# Side-chain swaps in a helical minibinder against phosphopantetheine adenylyltransferase

The binder covered a surface near the C-terminus of phosphopantetheine adenylyltransferase from Bacteroidota, an enzyme of coenzyme A biosynthesis. This surface ran from a loop bearing two prolines and a histidine to helical segments that mixed hydrophobic, aromatic and charged side chains.

Target sequence: MAKKIAFFPGSFDPFTKGHEDIVLRALSLFDEIIVGIGHNANKTRYFSLEKMTEWIEATFEGKPVKVVTYNDLTANVARDMGAGFLLRGLRNTTDFEYENSISQVNRHLVEGLETIFLITSPHLAPISSTIVRDLHKYGTKIDEFIPYNIHE

Starting binder sequence: MSLAERLYDILVSLVARAKSLLGQLKALDAAGDKSKAAQKEMARLKRMRSKTEKDMVVVMKASKKEEEKLAQ

In silico complex, binder last:
């Protein structure tokens, strides 16, 4: 049987418990998941790529999850990594309309590449990376919203 | 409306409140007003933000527990 590999792209600034939820649930569907941290040289990250890579790797230690960083078209990176699937989380209906548009473009760019959507668990869906960053910037402990330890 | 649906709606509302409070804090900071009145308002908003954030965690945990019951 062919190995089923999914590519899970995002900025992950930071990677949250909502993202962890999607990966853990997807492990029942795929043999391997590649978490891709997309970056743009023109945009400053709040958390460094190096630290985020380390923290995500620690989160999934012992599981068939790899972490990569990339700055190319997501569909091309997925193909080059041998992933037949893109994995995305959906938090609301607005996310679906946007994500569906992107999935059709990616399917056109790389023949056979399909996007699989998982609906984010309700207790996690309202809590985005943006609100977590803003809370942290203003001195709030974010430990309850992330699946790794950012202290020492 | 079920308990699970009510908890989700509450969590959405708390997140929206936190976003609003953070926006107000950012606006006050950007204005640079160092008056005693501005400092008092800043402190009030920080207290309200802290309470809202704690409530988010409480509701998030309650929502997770309710989700687990429904999955049985």
């Amino acid at each position: 049987m062919a190995k089923k590999i999914a590519f899970f792209p995002g900025s992950f600034d930071p990677f949250t418990k909502g993202h962890e939820d999607i990966v853990l649930r997807a492990l029942s569907l795929f043999d391997e998941i590649i978490v891709g941290i997309g970056h743009n040289a023109n945009k400053t990250r709040y958390f460094s790529l190096e630290k985020m890579t380390e923290w995500i790797e620690a989160t999934f230690e012992g599981k068939p999850v790899k972490v990569v960083t990339y700055n190319d078209l997501t569909a091309n990176v997925a193909r080059d990594m041998g992933a037949g699937f893109l994995l995305r989380g959906l938090r609301n209906t607005t996310d679906f309309e946007y994500e569906n548009s992107i999935s059709q473009v990616n399917r056109h760019l790389v023949e056979g590449l399909e996007t699989i959507f998982l609906i984010t668990s309700p207790h996690l869906a309202p809590i985005s990376s943006t609100i977590v960053r803003d809370l942290h910037k203003y001195g709030t402990k974010i430990d309850e919203f992330i699946p790794y330890n950012i202290h020492e | 409306m079920s308990l699970a649906e009510r908890l989700y709606d509450i969590l959405v509302s708390l997140v929206a409140r936190a976003k609003s409070l953070l926006g107000q804090l950012k606006a006050l900071d950007a204005a640079g007003d160092k008056s005693k009145a501005a400092q008092k308002e800043m402190a009030r908003l920080k207290r309200m933000r802290s309470k809202t954030e704690k409530d988010m965690v409480v509701v998030m945990k309650a929502s997770k527990k309710e989700e687990e019951k429904l999955a049985q």

The 72-residue binder used two helices. The first ran from target Pro122 and Pro126 toward Tyr138, and the second returned past target Phe145 and Glu144 to His123. All structures, and all judgments of whether a swap strengthened, weakened or maintained binding, were computed rather than measured. Each mutant was made from the running best, initially the starting design.

## 1. Binder position 15

With threonine in place of Val15, the mutant greatly underperformed the running best in silico. Both side chains rested on target Pro126, and binder Leu25 gained a contact with target Tyr138. Threonine resembles valine in shape, so the likely cost was a polar hydroxyl against the nonpolar proline ring.

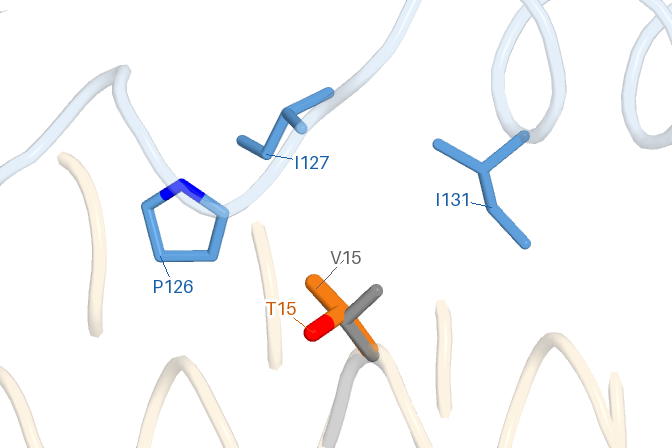
Threonine (orange) in place of Val15 (gray), with target Pro126, Ile127 and Ile131 (blue). Dashes in these pictures mark polar contacts in a single prediction; the text goes by what most predictions agree on, which may be fewer bonds.

## 2. Binder position 60

Isoleucine in place of Met60 underperformed in silico. It kept methionine's contacts with target His123, Ile127 and Phe145 but missed Glu144. Binder Val57 also left target Phe145, and binder Lys61 lost its salt bridge to target Glu144, suggesting that the shorter, branched side chain unsettled its neighbours.

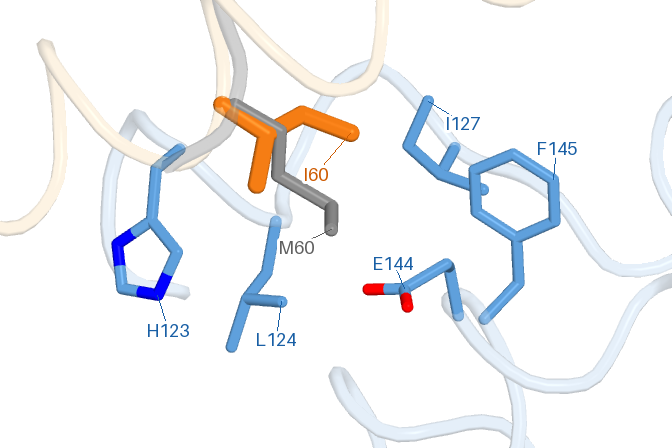
Isoleucine in place of Met60, with target His123, Ile127, Glu144 and Phe145.

## 3. Binder position 9

Asparagine in place of Asp9 outperformed the running best in silico and was carried forward. The swap removed a negative charge, but neither residue touched the target consistently, so the contacts did not explain the gain.

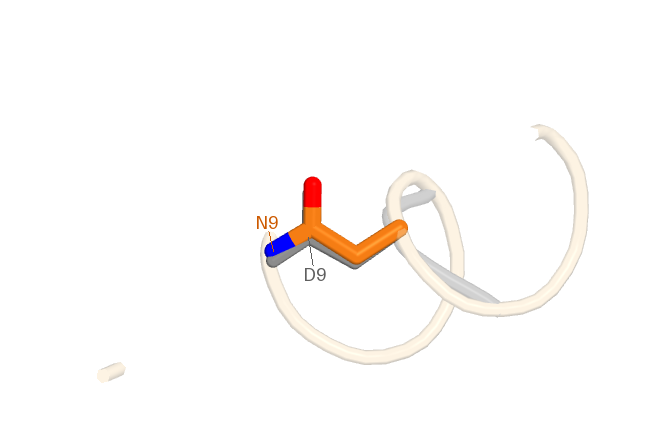
Asparagine in place of Asp9, with no target residue near enough to draw.

## 4. Binder positions 8 and 57

A mutant with leucine in place of Tyr8 and lysine in place of Val57 underperformed by a wide margin in silico. Tyr8 had covered target Pro122 and Pro126, and Val57 had met target Glu144 and Phe145. The mutant could not be placed reliably on the target. Losing an aromatic ring or adding a charge beside the phenylalanine could each have contributed.

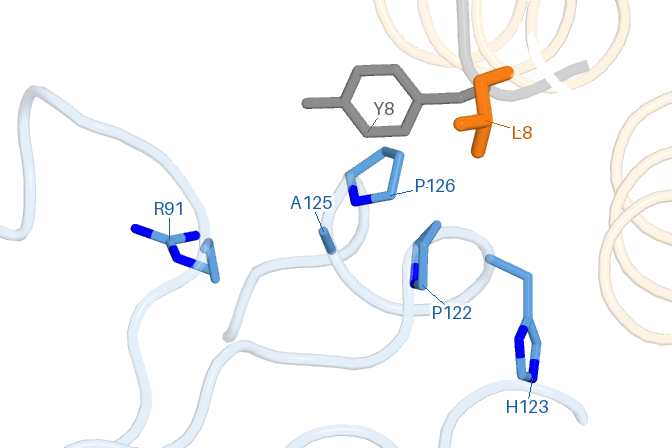
Leucine in place of Tyr8, with target Pro122, His123 and Pro126.

## 5. Binder positions 26 and 60

Tryptophan in place of Lys26, together with threonine in place of Met60, greatly underperformed in silico. Tryptophan, like lysine, only grazed target Tyr138. Threonine kept target His123 but gave up Ile127, Glu144 and Phe145, and binder Val57 also lost Phe145. The missing packing pointed toward position 60, although the swaps were not separated.

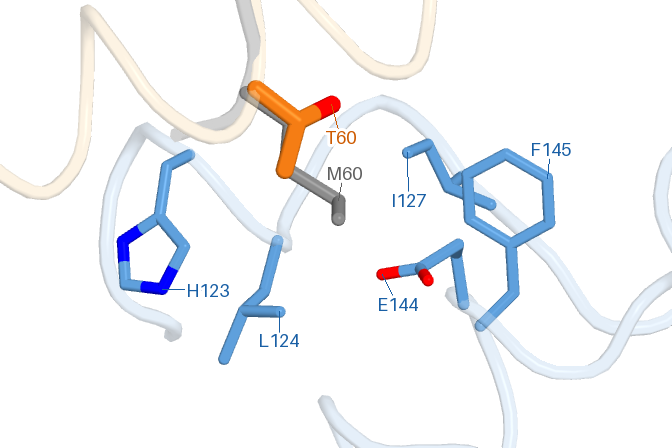
Threonine in place of Met60, with target His123, Ile127, Glu144 and Phe145.

## 6. Binder position 60

In silico, tyrosine in place of Met60 underperformed severely. It lay against target His123, Leu124, Ile127 and Phe145 and hydrogen-bonded to the Glu144 backbone. However, binder Lys19, Met56 and Val57 lost contacts with target Ile131, Phe145 and Glu144, respectively, and binder Lys64 approached the like charge of target Lys17. The site seemed to suit a long, flexible side chain better than a rigid ring or a branched one.

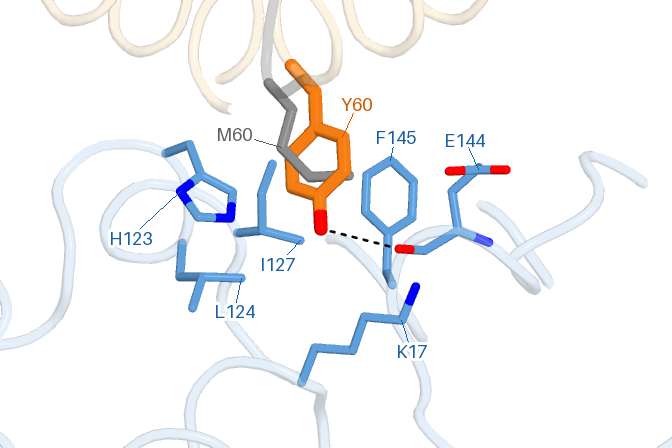
Tyrosine in place of Met60, with target Lys17, His123, Leu124, Ile127, Glu144 and Phe145.

## 7. Binder position 61

Histidine in place of Lys61 roughly matched the running best in silico and was not kept. A hydrogen bond to target Glu144 replaced the salt bridge, so either kind of polar link appeared to serve.

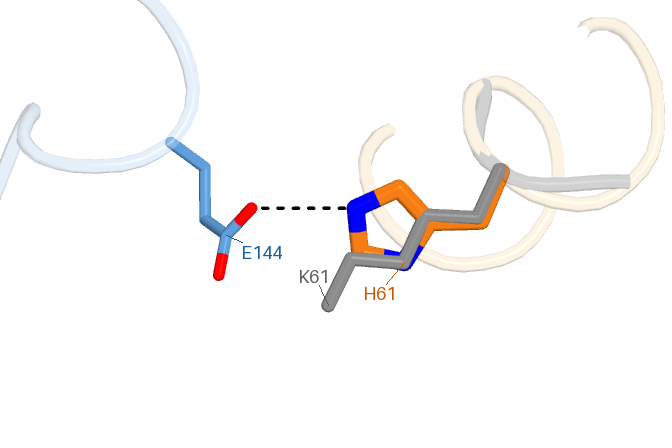
Histidine in place of Lys61, with target Glu144.

## 8. Binder positions 22 and 53

With glutamate in place of Leu22 and histidine in place of Glu53, the binder underperformed in silico. Both positions lost contact with target Leu135, and binder Lys19 left target Ile131. Glu22 stayed against target Asp134 and Tyr138, while His53 met target Thr140 and Phe145 and hydrogen-bonded to the Lys141 backbone instead of Thr140. Trading a hydrophobic residue for an acid beside Asp134 was plausibly unfavorable, but neither swap was tested alone.

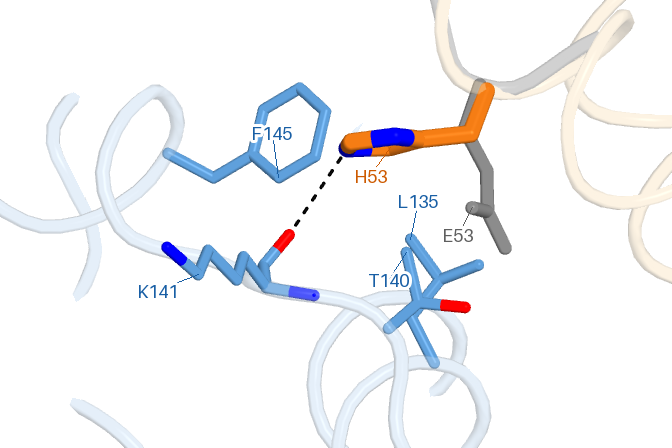
Histidine in place of Glu53, with target Leu135, Thr140, Lys141 and Phe145.

## 9. Binder positions 15 and 26

Combining leucine in place of Val15 with methionine in place of Lys26 gave a mutant that greatly underperformed in silico. No dependable binding geometry emerged. Val15 had sat on target Pro126, whereas Lys26 had only skimmed target Tyr138. Taken with mutant 1, this suggested that both size and polarity mattered at position 15, though the methionine may have contributed.

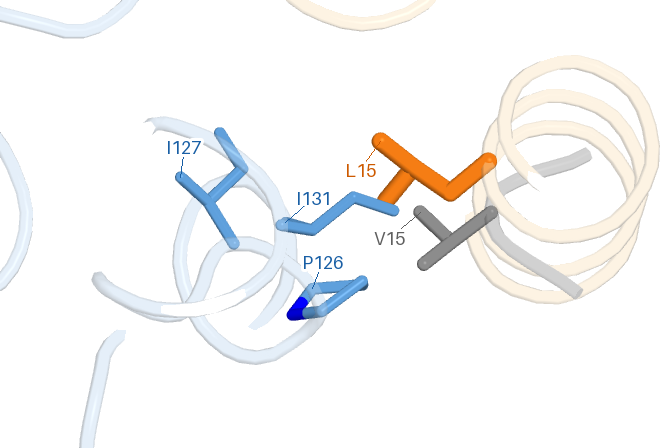
Leucine in place of Val15, with target Pro126, Ile127 and Ile131.

## 10. Binder position 26

Arginine in place of Lys26 performed about as well as the running best in silico and was set aside. It settled against target Tyr138, which lysine had hardly reached, but the closer contact brought no clear predicted benefit.

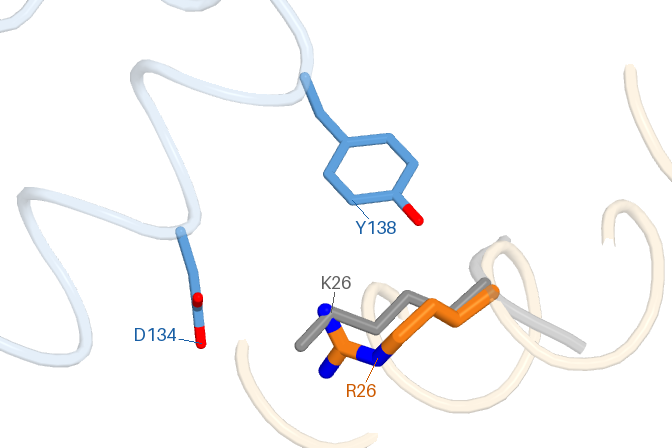
Arginine in place of Lys26, with target Asp134 and Tyr138.

## 11. Binder position 67

The mutant with glycine in place of Glu67 underperformed in silico. Glutamate had lain against target Pro122 and His123, hydrogen-bonding to both the backbone and the side chain of the histidine. Glycine kept none of these contacts and may also have loosened the helix.

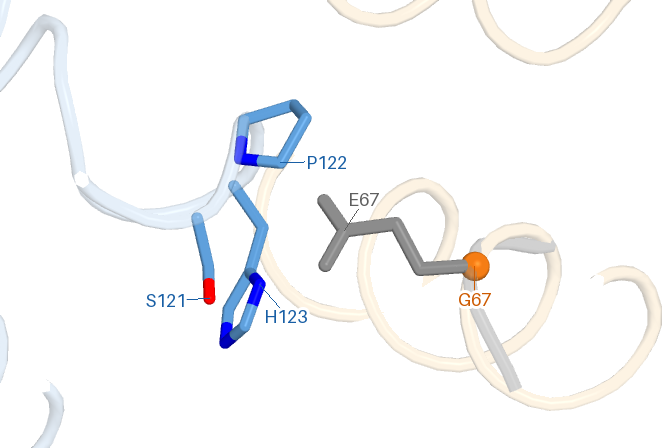
Glycine in place of Glu67, with target Ser121, Pro122 and His123.

## 12. Binder positions 22 and 26

Isoleucine in place of Leu22 and alanine in place of Lys26 left performance essentially unchanged in silico, and neither was retained. Isoleucine preserved the packing against target Asp134, Leu135 and Tyr138, while alanine, like lysine, scarcely met Tyr138. Binder Leu11 and Glu53 gained contacts with target Ile127 and Phe145, respectively. Position 22 appeared to tolerate a similar hydrophobic residue.

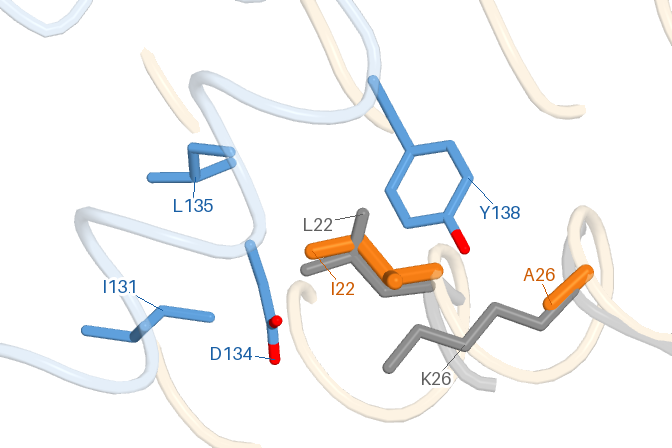
Isoleucine in place of Leu22 and alanine in place of Lys26, with target Ile131, Asp134, Leu135 and Tyr138.

## 13. Binder positions 26 and 69

With histidine in place of Lys26 and arginine in place of Lys69, the mutant outperformed the running best in silico, and both swaps were carried forward. Histidine turned a glancing contact with target Tyr138 into a hydrogen bond. Position 69 had no persistent target contact before or after. The new bond was the likelier explanation, but its effect was not isolated.

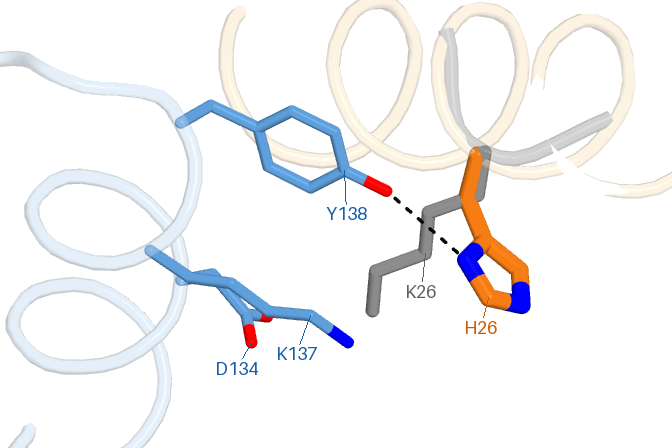
Histidine in place of Lys26, with target Asp134, Lys137 and Tyr138.

## 14. Binder positions 19 and 64

Alanine in place of Lys19, paired with glycine in place of Lys64, underperformed in silico. The lysines had leaned on target Ile131 and His123, respectively, and their small replacements hardly reached them, although binder Val15 picked up Ile131. Reduced packing at either site, or glycine's poor helix propensity, could have accounted for the decline.

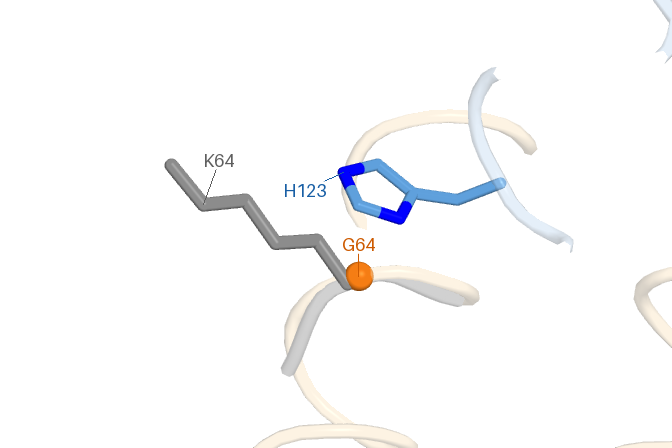
Glycine in place of Lys64, with target His123.

## 15. Binder positions 49 and 56

A mutant carrying tyrosine in place of Arg49 and tryptophan in place of Met56 underperformed in silico. Position 49 exchanged a hydrogen bond to the backbone of target Tyr138 for contact with Leu135. Tryptophan kept target Phe145 and extended to Pro126, Ile127 and Ile131, while binder Tyr8, Leu11 and Val12 all lost Pro126. The bulky indole may have lifted the first helix off that proline, though the swaps were only assessed together.

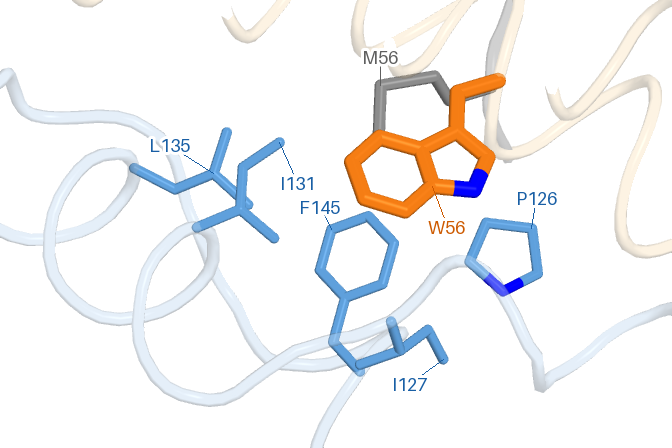
Tryptophan in place of Met56, with target Pro126, Ile127, Ile131 and Phe145.

## 16. Binder position 49

In silico, valine in place of Arg49 outperformed the running best, and it was kept. Valine gave up the hydrogen bond to the backbone of target Tyr138 and only brushed Leu135 and Thr140. Binder Glu53 also lost its Leu135 contact and its hydrogen bond to Thr140. On the first helix, however, His26 gained a hydrogen bond to target Asp134 and packing against Tyr138, and binder Asp29 hydrogen-bonded to that tyrosine. Removing the long arginine may have let this helix engage more closely.

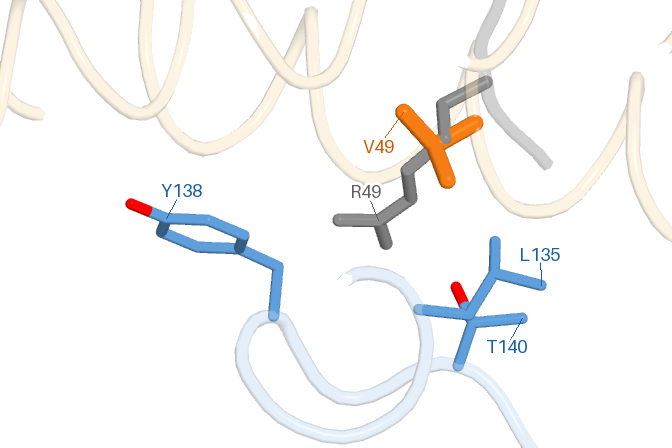
Valine in place of Arg49, with target Leu135, Tyr138 and Thr140.

## 17. Binder position 26

Asparagine in place of His26 was about level with the running best in silico and was not adopted. It hydrogen-bonded to target Lys137 and Tyr138, where histidine had bonded to Asp134 and Tyr138. Binder Asp29 traded its Tyr138 hydrogen bond for a salt bridge to Lys137, and binder Leu22 left Tyr138 for target Ile131. The two polar networks appeared comparable.

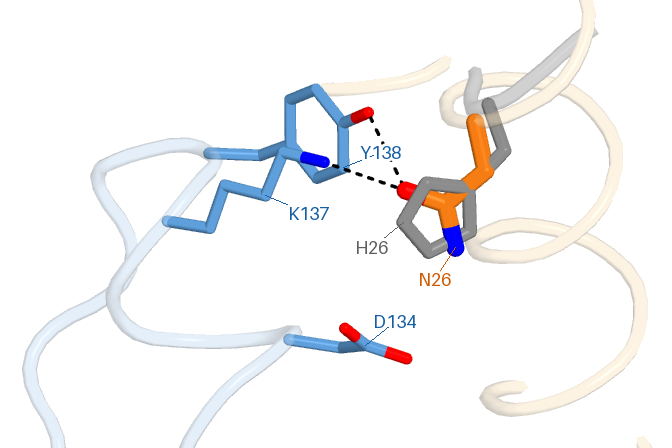
Asparagine in place of His26, with target Asp134, Lys137 and Tyr138.

## The overall best design

Mutant 16 ranked highest and far outperformed the starting design in silico, with a confidently predicted interface. It carried asparagine in place of Asp9, histidine in place of Lys26, valine in place of Arg49 and arginine in place of Lys69.

Final binder sequence: MSLAERLYNILVSLVARAKSLLGQLHALDAAGDKSKAAQKEMARLKRMVSKTEKDMVVVMKASKKEEERLAQ

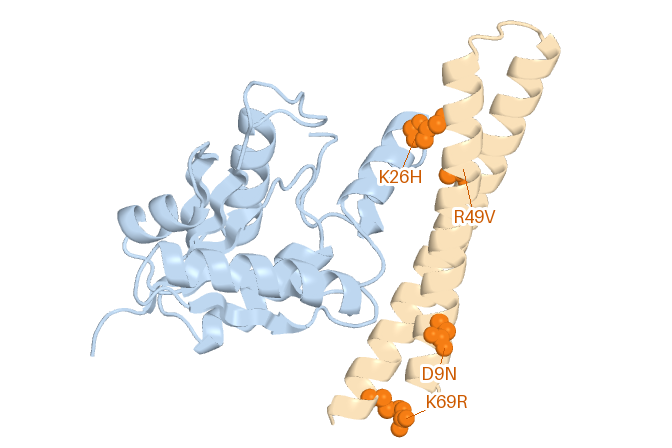
The final complex, with the target in pale blue, the binder in pale orange and side chains that differ from the start as orange spheres.

## What the predictions favored

At the target's proline-bearing loop, the predictions favored close nonpolar packing of binder Tyr8, Leu11, Val12 and Val15 around Pro126, with binder Glu67 hydrogen-bonded to His123. Over target Ile127 and Phe145, they favored a flexible methionine at binder position 60, supported by Met56 and Val57. Near target Tyr138, they favored leucine or isoleucine at binder position 22, a hydrogen-bonding histidine or asparagine at 26, and valine over arginine at 49. Lysine or histidine at 61 suited target Glu144.

The swaps to avoid were a polar threonine at 15, branched or aromatic replacements at 60, and glycine at 67. Paired swaps also argued, less directly, against leucine at 8 or 15, an acid at 22, tryptophan at 56, lysine at 57, and shortening the lysines at 19 and 64.